Client: What chemical problem does this site on the Planococcaceae DUF1797 family protein pose for a minibinder?

The target sequence is MELNNIKELLMTISQYHTVNITQTFSKTGEDWIVVKCMPETRVLELTYIQTQTVEHHTSIDEAATIIARQIN

The starting binder is SEEKIKEILENLFYLRFEATDSEGKEIGIDFAEKLNKQAEKADYVLKSLELEVEETKEGPIYTFIIVFQADPAVVLAKAFSQ

Computed backbone of the complex, before any changes:
């Protein structure tokens, strides 16, 4: 999936920040990384499923870059 | 077989959205249409769309589950161009 496509998806879930949206990306047929947009702050929460590690990012560009690197 | 290869490709490359409106506000059809247009730009196609309803003391909670999969024809075309 191209970086710009990931950016557009993240912008959309941020636009609908009052709805609880989780967005799961796959790698090699497995759930790989989960993204949430926190309703009140619009902070993006990235969960790495393989390690159960959680990160927070305020930049859509930064989060999209990480996701592209993780799934490609 | 062609059907088996297609099934394998569909399971390798997917994108799932789970959207829950716990305040009883409707997730509009516009949201689903917007995601579908964005997924198509990425060469993903709609695989499934489900609505789940959970009854709670505060009322119903609606969850939309939307799954997109990579277009198998596009994945195969890219593989052969390498």
């Amino acid at each position: 999936m191209e970086l710009n496509n990931i950016k557009e998806l993240l912008m959309t879930i941020s636009q609908y920040h009052t709805v609880n949206i989780t967005q799961t990306f796959s790698k090699t047929g497995e759930d790989w990384i989960v993204v949430k947009c926190m309703p009140e702050t619009r902070v993006l929460e990235l969960t790495y499923i393989q390690t159960q590690t959680v990160e927070h990012h305020t930049s859509i560009d930064e989060a999209a870059t990480i996701i592209a690197r993780q799934i490609n | 077989s062609e059907e088996k290869i297609k099934e394998i490709l569909e399971n390798l490359f997917y994108l799932r959205f789970e959207a829950t409106d716990s305040e009883g506000k409707e997730i509009g059809i516009d949201f689903a249409e917007k995601l579908n247009k964005q997924a198509e730009k990425a060469d993903y196609v709609l695989k499934s769309l489900e609505l789940e309803v959970e009854e709670t003391k505060e009322g119903p909670i609606y969850t939309f589950i939307i799954v997109f999969q990579a277009d198998p024809a596009v994945v195969l075309a890219k593989a052969f161009s390498q």

Consultant: The target offers a strand edge whose backbone needs hydrogen-bond partners, beside a partly hydrophobic helix face and a polar loop. The binder must cover the greasy surface while satisfying the polar groups, so it pairs its first strand with that edge and lays its second helix against the target's helix. All structures and binding outcomes here are predicted, not measured.

Client: What does leucine in place of Gln38, in the binder's second helix, do?

Consultant: The variant ranks about level with the start, which remains the running best. Glutamine hydrogen-bonds to target Thr12 and the Glu8 backbone, while leucine simply rests against target Glu8, Leu9 and Thr12. Nonpolar contact may offset the lost bonds.

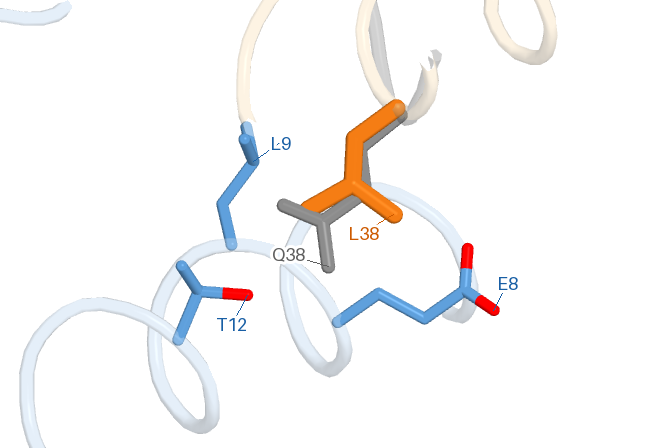
Leucine (orange) in place of Gln38 (gray), with target Glu8, Leu9 and Thr12 in blue. Only one of the repeated predictions is pictured each time, with dashes for its possible hydrogen bonds; the text follows the consensus of the predictions, so the two can differ.

Client: And tryptophan in place of Ala19, on the first strand?

Consultant: Predicted affinity is essentially unchanged, so alanine stays. It only grazes target Val19, Asn20 and Ile21, and the much larger ring finds no lasting contact.

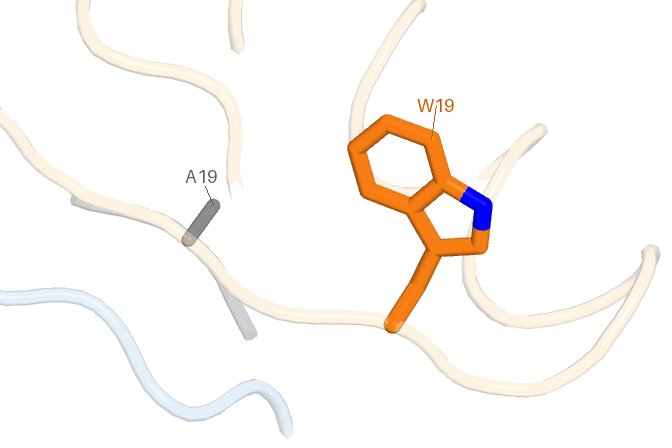
Tryptophan in place of Ala19, with the old binder overlaid on the new pose.

Client: What about tyrosine in place of Phe17, on the same strand?

Consultant: This ranks higher and becomes the running best. Phenylalanine touches target Leu9 and Gln23; tyrosine lies against target Ile13 and Gln23 and hydrogen-bonds to the latter. A ring with a polar tip seems to suit this mixed surface.

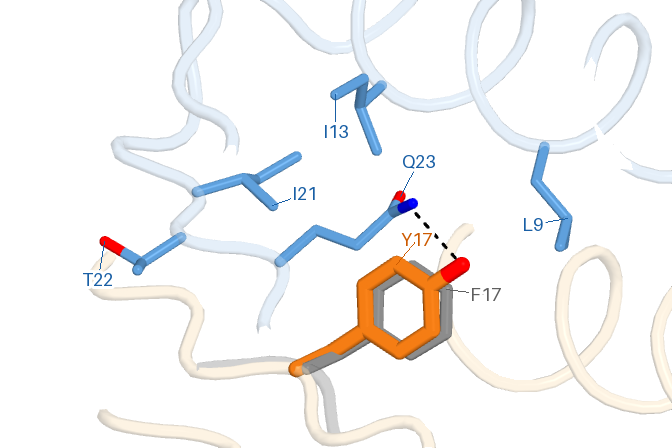
Tyrosine in place of Phe17, near target Leu9, Ile13 and Gln23.

Client: How does arginine in place of Tyr44, on the second strand, fare?

Consultant: It ranks far lower and is dropped. Tyrosine leans on target Met1, but the arginine variant cannot be placed reliably, so contacts cannot explain the fall.

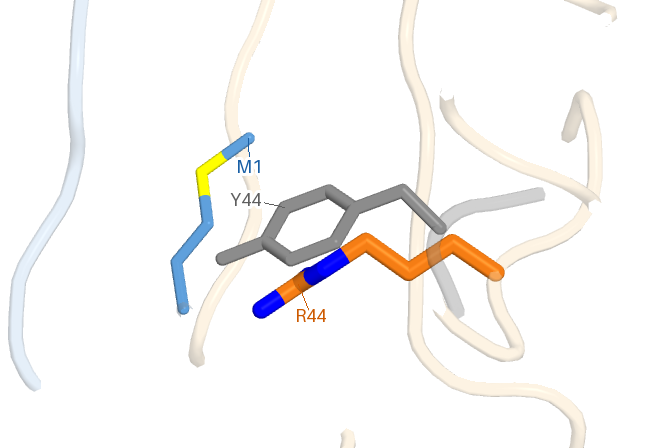
Arginine in place of Tyr44, with target Met1.

Client: And valine in place of Tyr44?

Consultant: The ranking hardly moves, and tyrosine stays. Valine only brushes target Met1, which suggests the ring's contact is dispensable.

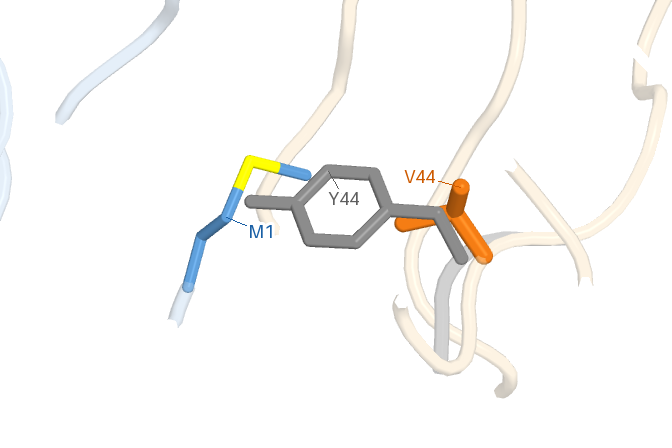
Valine in place of Tyr44, with target Met1.

Client: What about asparagine in place of Phe13, in the loop before the first strand?

Consultant: It is predicted to boost binding and is carried forward. Phenylalanine contacts target Phe25, Ser26, Lys27, Trp32 and Ile71. Asparagine instead hydrogen-bonds to target Ser26 and the Thr28 backbone, while binder Tyr14 gains a backbone hydrogen bond to target Ser26. A small polar group may fit this target loop better.

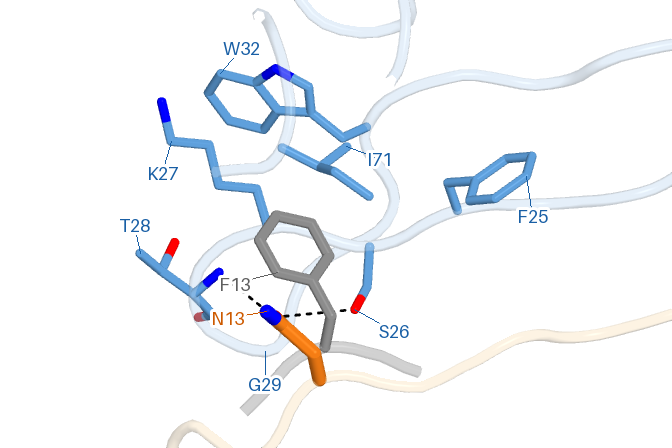
Asparagine in place of Phe13, with target Phe25 through Gly29, Trp32 and Ile71.

Client: How about arginine in place of Tyr14, on the first strand?

Consultant: Predicted affinity is far lower, so tyrosine stays. Tyrosine pairs backbones with target Ser26, lies against target Gly29 and Glu30, and hydrogen-bonds to target Asp31. Arginine makes only a salt bridge to that aspartate, and binder Asn13 loses its hydrogen bonds. The charge pair apparently cannot replace the ring's fit.

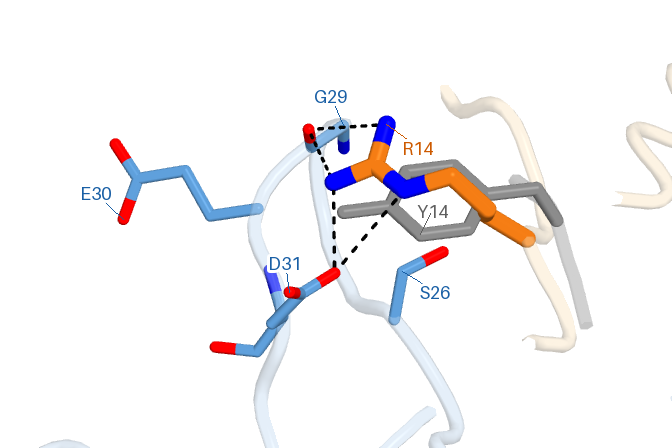
Arginine in place of Tyr14, with target Ser26, Gly29, Glu30 and Asp31.

Client: What of isoleucine in place of Glu18, with leucine in place of Ala19?

Consultant: The pair ranks higher, giving a new running best. Binder position 18 keeps its backbone bond to target Thr22, and leucine packs against target Val19 and Ile21, which alanine scarcely reaches. Added burial and isoleucine's preference for strands may both help, but their shares cannot be separated.

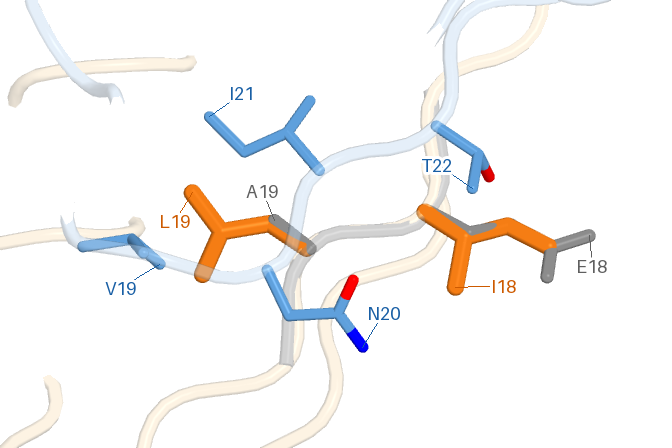
Isoleucine in place of Glu18 and leucine in place of Ala19, along target Val19 through Thr22.

Client: And arginine in place of Tyr14, with threonine in place of Ile18?

Consultant: Together they are predicted to diminish binding sharply, and neither is kept. Threonine preserves the backbone bond to target Thr22. Arginine hydrogen-bonds to target Ser26 and Gly29 but lacks tyrosine's packing and its bonds to target Asp31. Arginine's earlier result makes it the likelier cause.

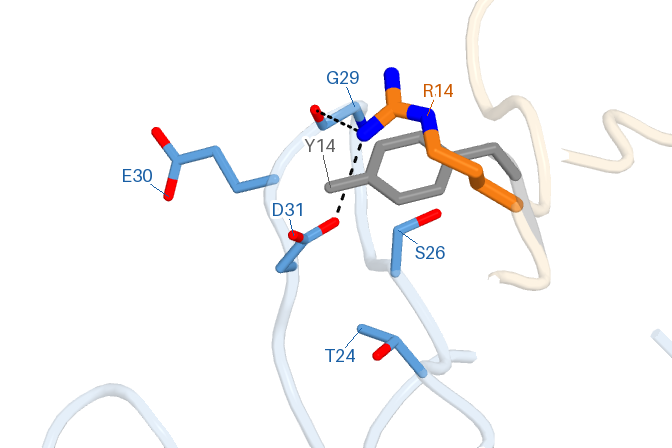
Arginine in place of Tyr14, with target Thr24, Ser26 and Gly29 through Asp31.

Client: What about phenylalanine in place of Leu15, with methionine in place of Phe31?

Consultant: This variant ranks lower and is set aside. On the binder's strand, phenylalanine meets target Met1, Leu9 and Phe25, as leucine does. On its second helix, methionine keeps target Thr12, Tyr16 and Ile21 but loses Ile13. Thinner packing may matter, though either edit could be responsible.

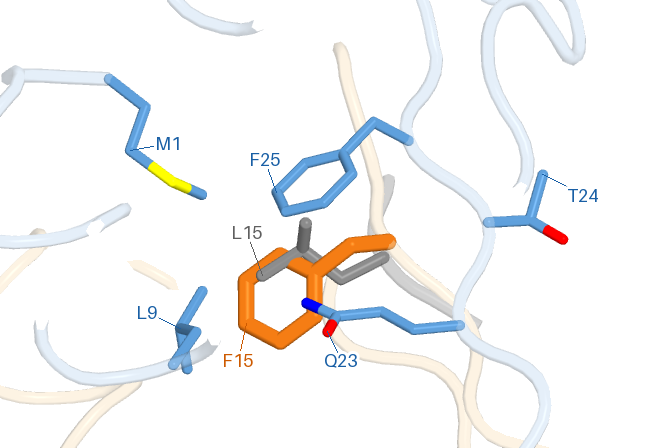
Phenylalanine in place of Leu15, near target Met1, Leu9 and Phe25.

Client: And valine in place of Leu15?

Consultant: Predicted affinity is about the same, and leucine stays. Valine retains target Phe25 but no longer reaches Met1 or Leu9, so those two contacts seem to add little.

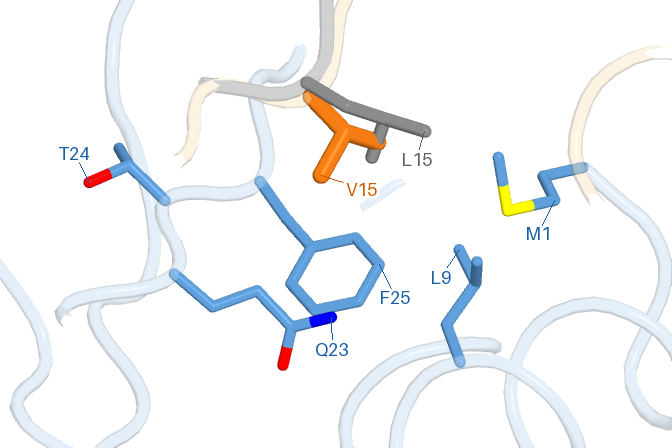
Valine in place of Leu15, near target Met1, Leu9 and Phe25.

Client: How does leucine in place of Ile18 compare?

Consultant: It ranks far lower, so isoleucine stays. The backbone bond to target Thr22 persists, leaving no local explanation. Farther off, binder Asn11 and Asn13 lose hydrogen bonds to target Gly29, perhaps because the strand sits differently.

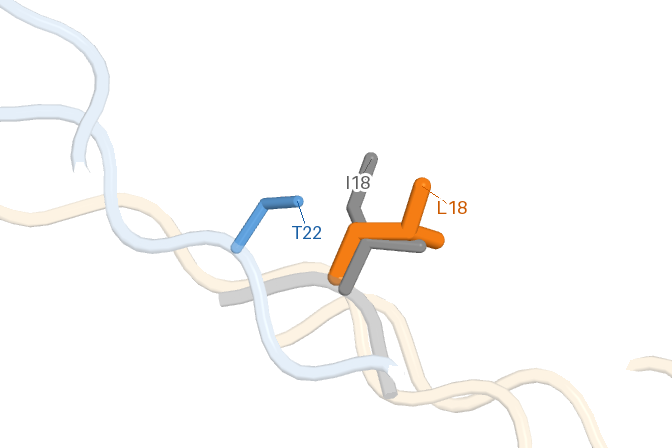
Leucine in place of Ile18, beside target Thr22.

Client: What about serine in place of Thr20, with tyrosine in place of Ala42?

Consultant: Predicted affinity is much lower, and both are dropped. Serine loses threonine's backbone pairing with target Asn20. On the second helix, alanine touches target Met1 and Asn5, but tyrosine keeps only Asn5. A frayed strand or a crowded helix could each account for it.

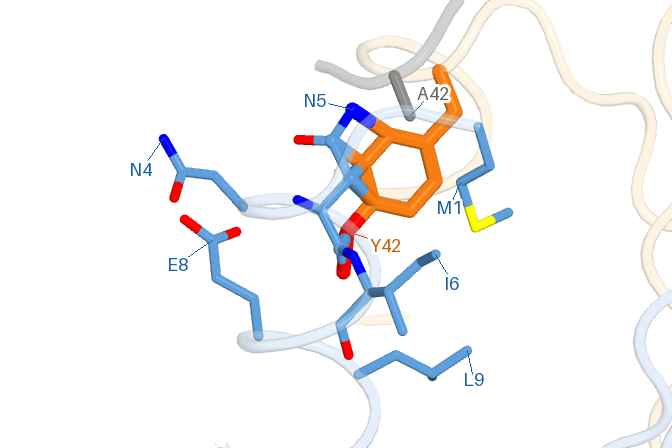
Tyrosine in place of Ala42, near target Met1, Asn5, Glu8 and Leu9.

Client: And tyrosine in place of Asn11, with valine in place of Asp30?

Consultant: They are predicted to diminish binding greatly, so the running best stands. Asparagine, on the binder's first helix, touches target Thr28 and pairs backbones with target Gly29; tyrosine holds no stable contact. Binder position 30, on the second helix, only skims target Tyr16 either way, so the tyrosine is the likelier cause, though unproven.

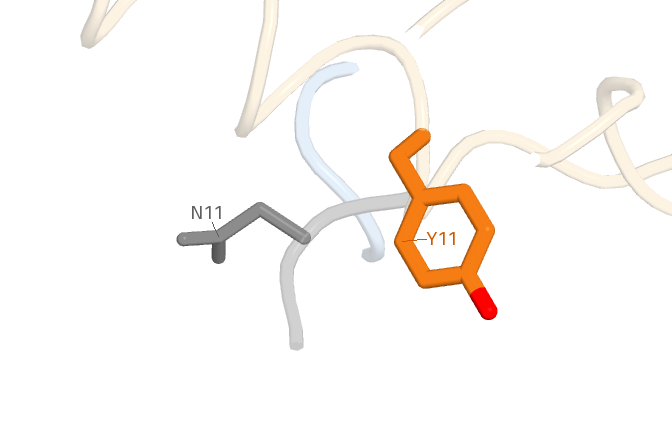
Tyrosine in place of Asn11, with the old binder overlaid on the new pose.

Client: What of proline in place of Asn13, with valine in place of Leu15?

Consultant: The variant ranks about the same and is not adopted. Proline gives up asparagine's bonds to the backbone of target Thr28 and Gly29 and just grazes Ser26, while valine again keeps target Phe25. Those bonds look optional, so asparagine's earlier gain may owe something to removing phenylalanine.

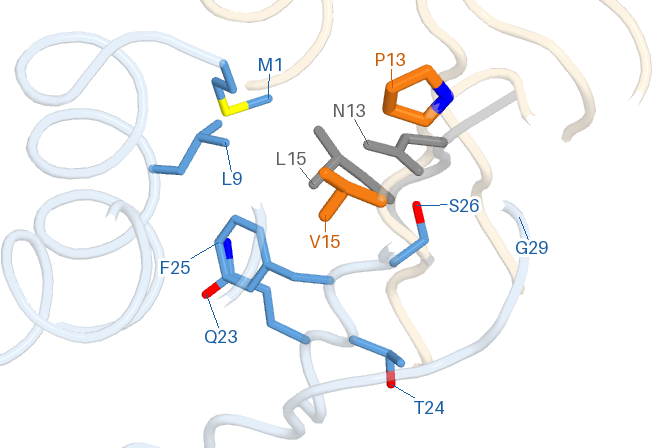
Proline in place of Asn13 and valine in place of Leu15, near target Phe25, Ser26 and Gly29.

Client: And threonine in place of Asp21, on the first strand?

Consultant: Predicted affinity holds steady, and aspartate stays. Contact with target Val19 becomes marginal with threonine, apparently at little cost.

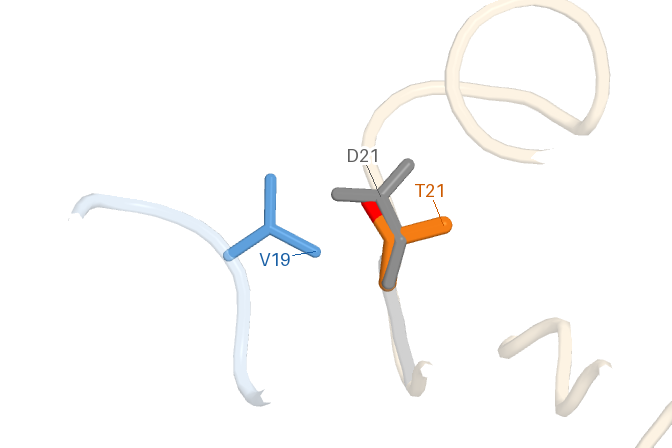
Threonine in place of Asp21, beside target Val19.

Client: Which design ranks highest overall?

Consultant: The one carrying Asn13, Tyr17, Ile18 and Leu19. It ranks far higher than the start, with a confidently predicted interface.

Its sequence is SEEKIKEILENLNYLRYILTDSEGKEIGIDFAEKLNKQAEKADYVLKSLELEVEETKEGPIYTFIIVFQADPAVVLAKAFSQ

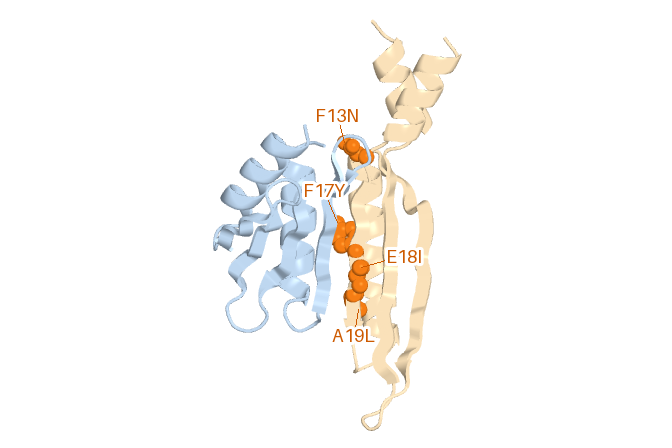
The final complex, with the target pale blue, the binder pale orange and side chains that differ from the start as orange spheres.

Client: So what does this target want from a binder?

Consultant: The predictions favor a strand whose positions 14, 16, 18 and 20 pair backbones with target Ser26, Thr24, Thr22 and Asn20. Along it, they favor tyrosines at 14 and 17, combining packing with hydrogen bonds to target Asp31 and Gln23, and isoleucine at 18 together with leucine at 19. Binder position 13 does better compact than aromatic, and 15 accepts leucine or valine. On the second helix, binder Phe31 covers the hydrophobic face and Lys41 pairs with target Glu8, while position 38 takes glutamine or leucine.

They disfavor arginine at binder positions 14 and 44, and leucine at 18. Keeping binder Asn11, Thr20, Phe31 and Ala42 also looks prudent, though that evidence comes only from paired edits.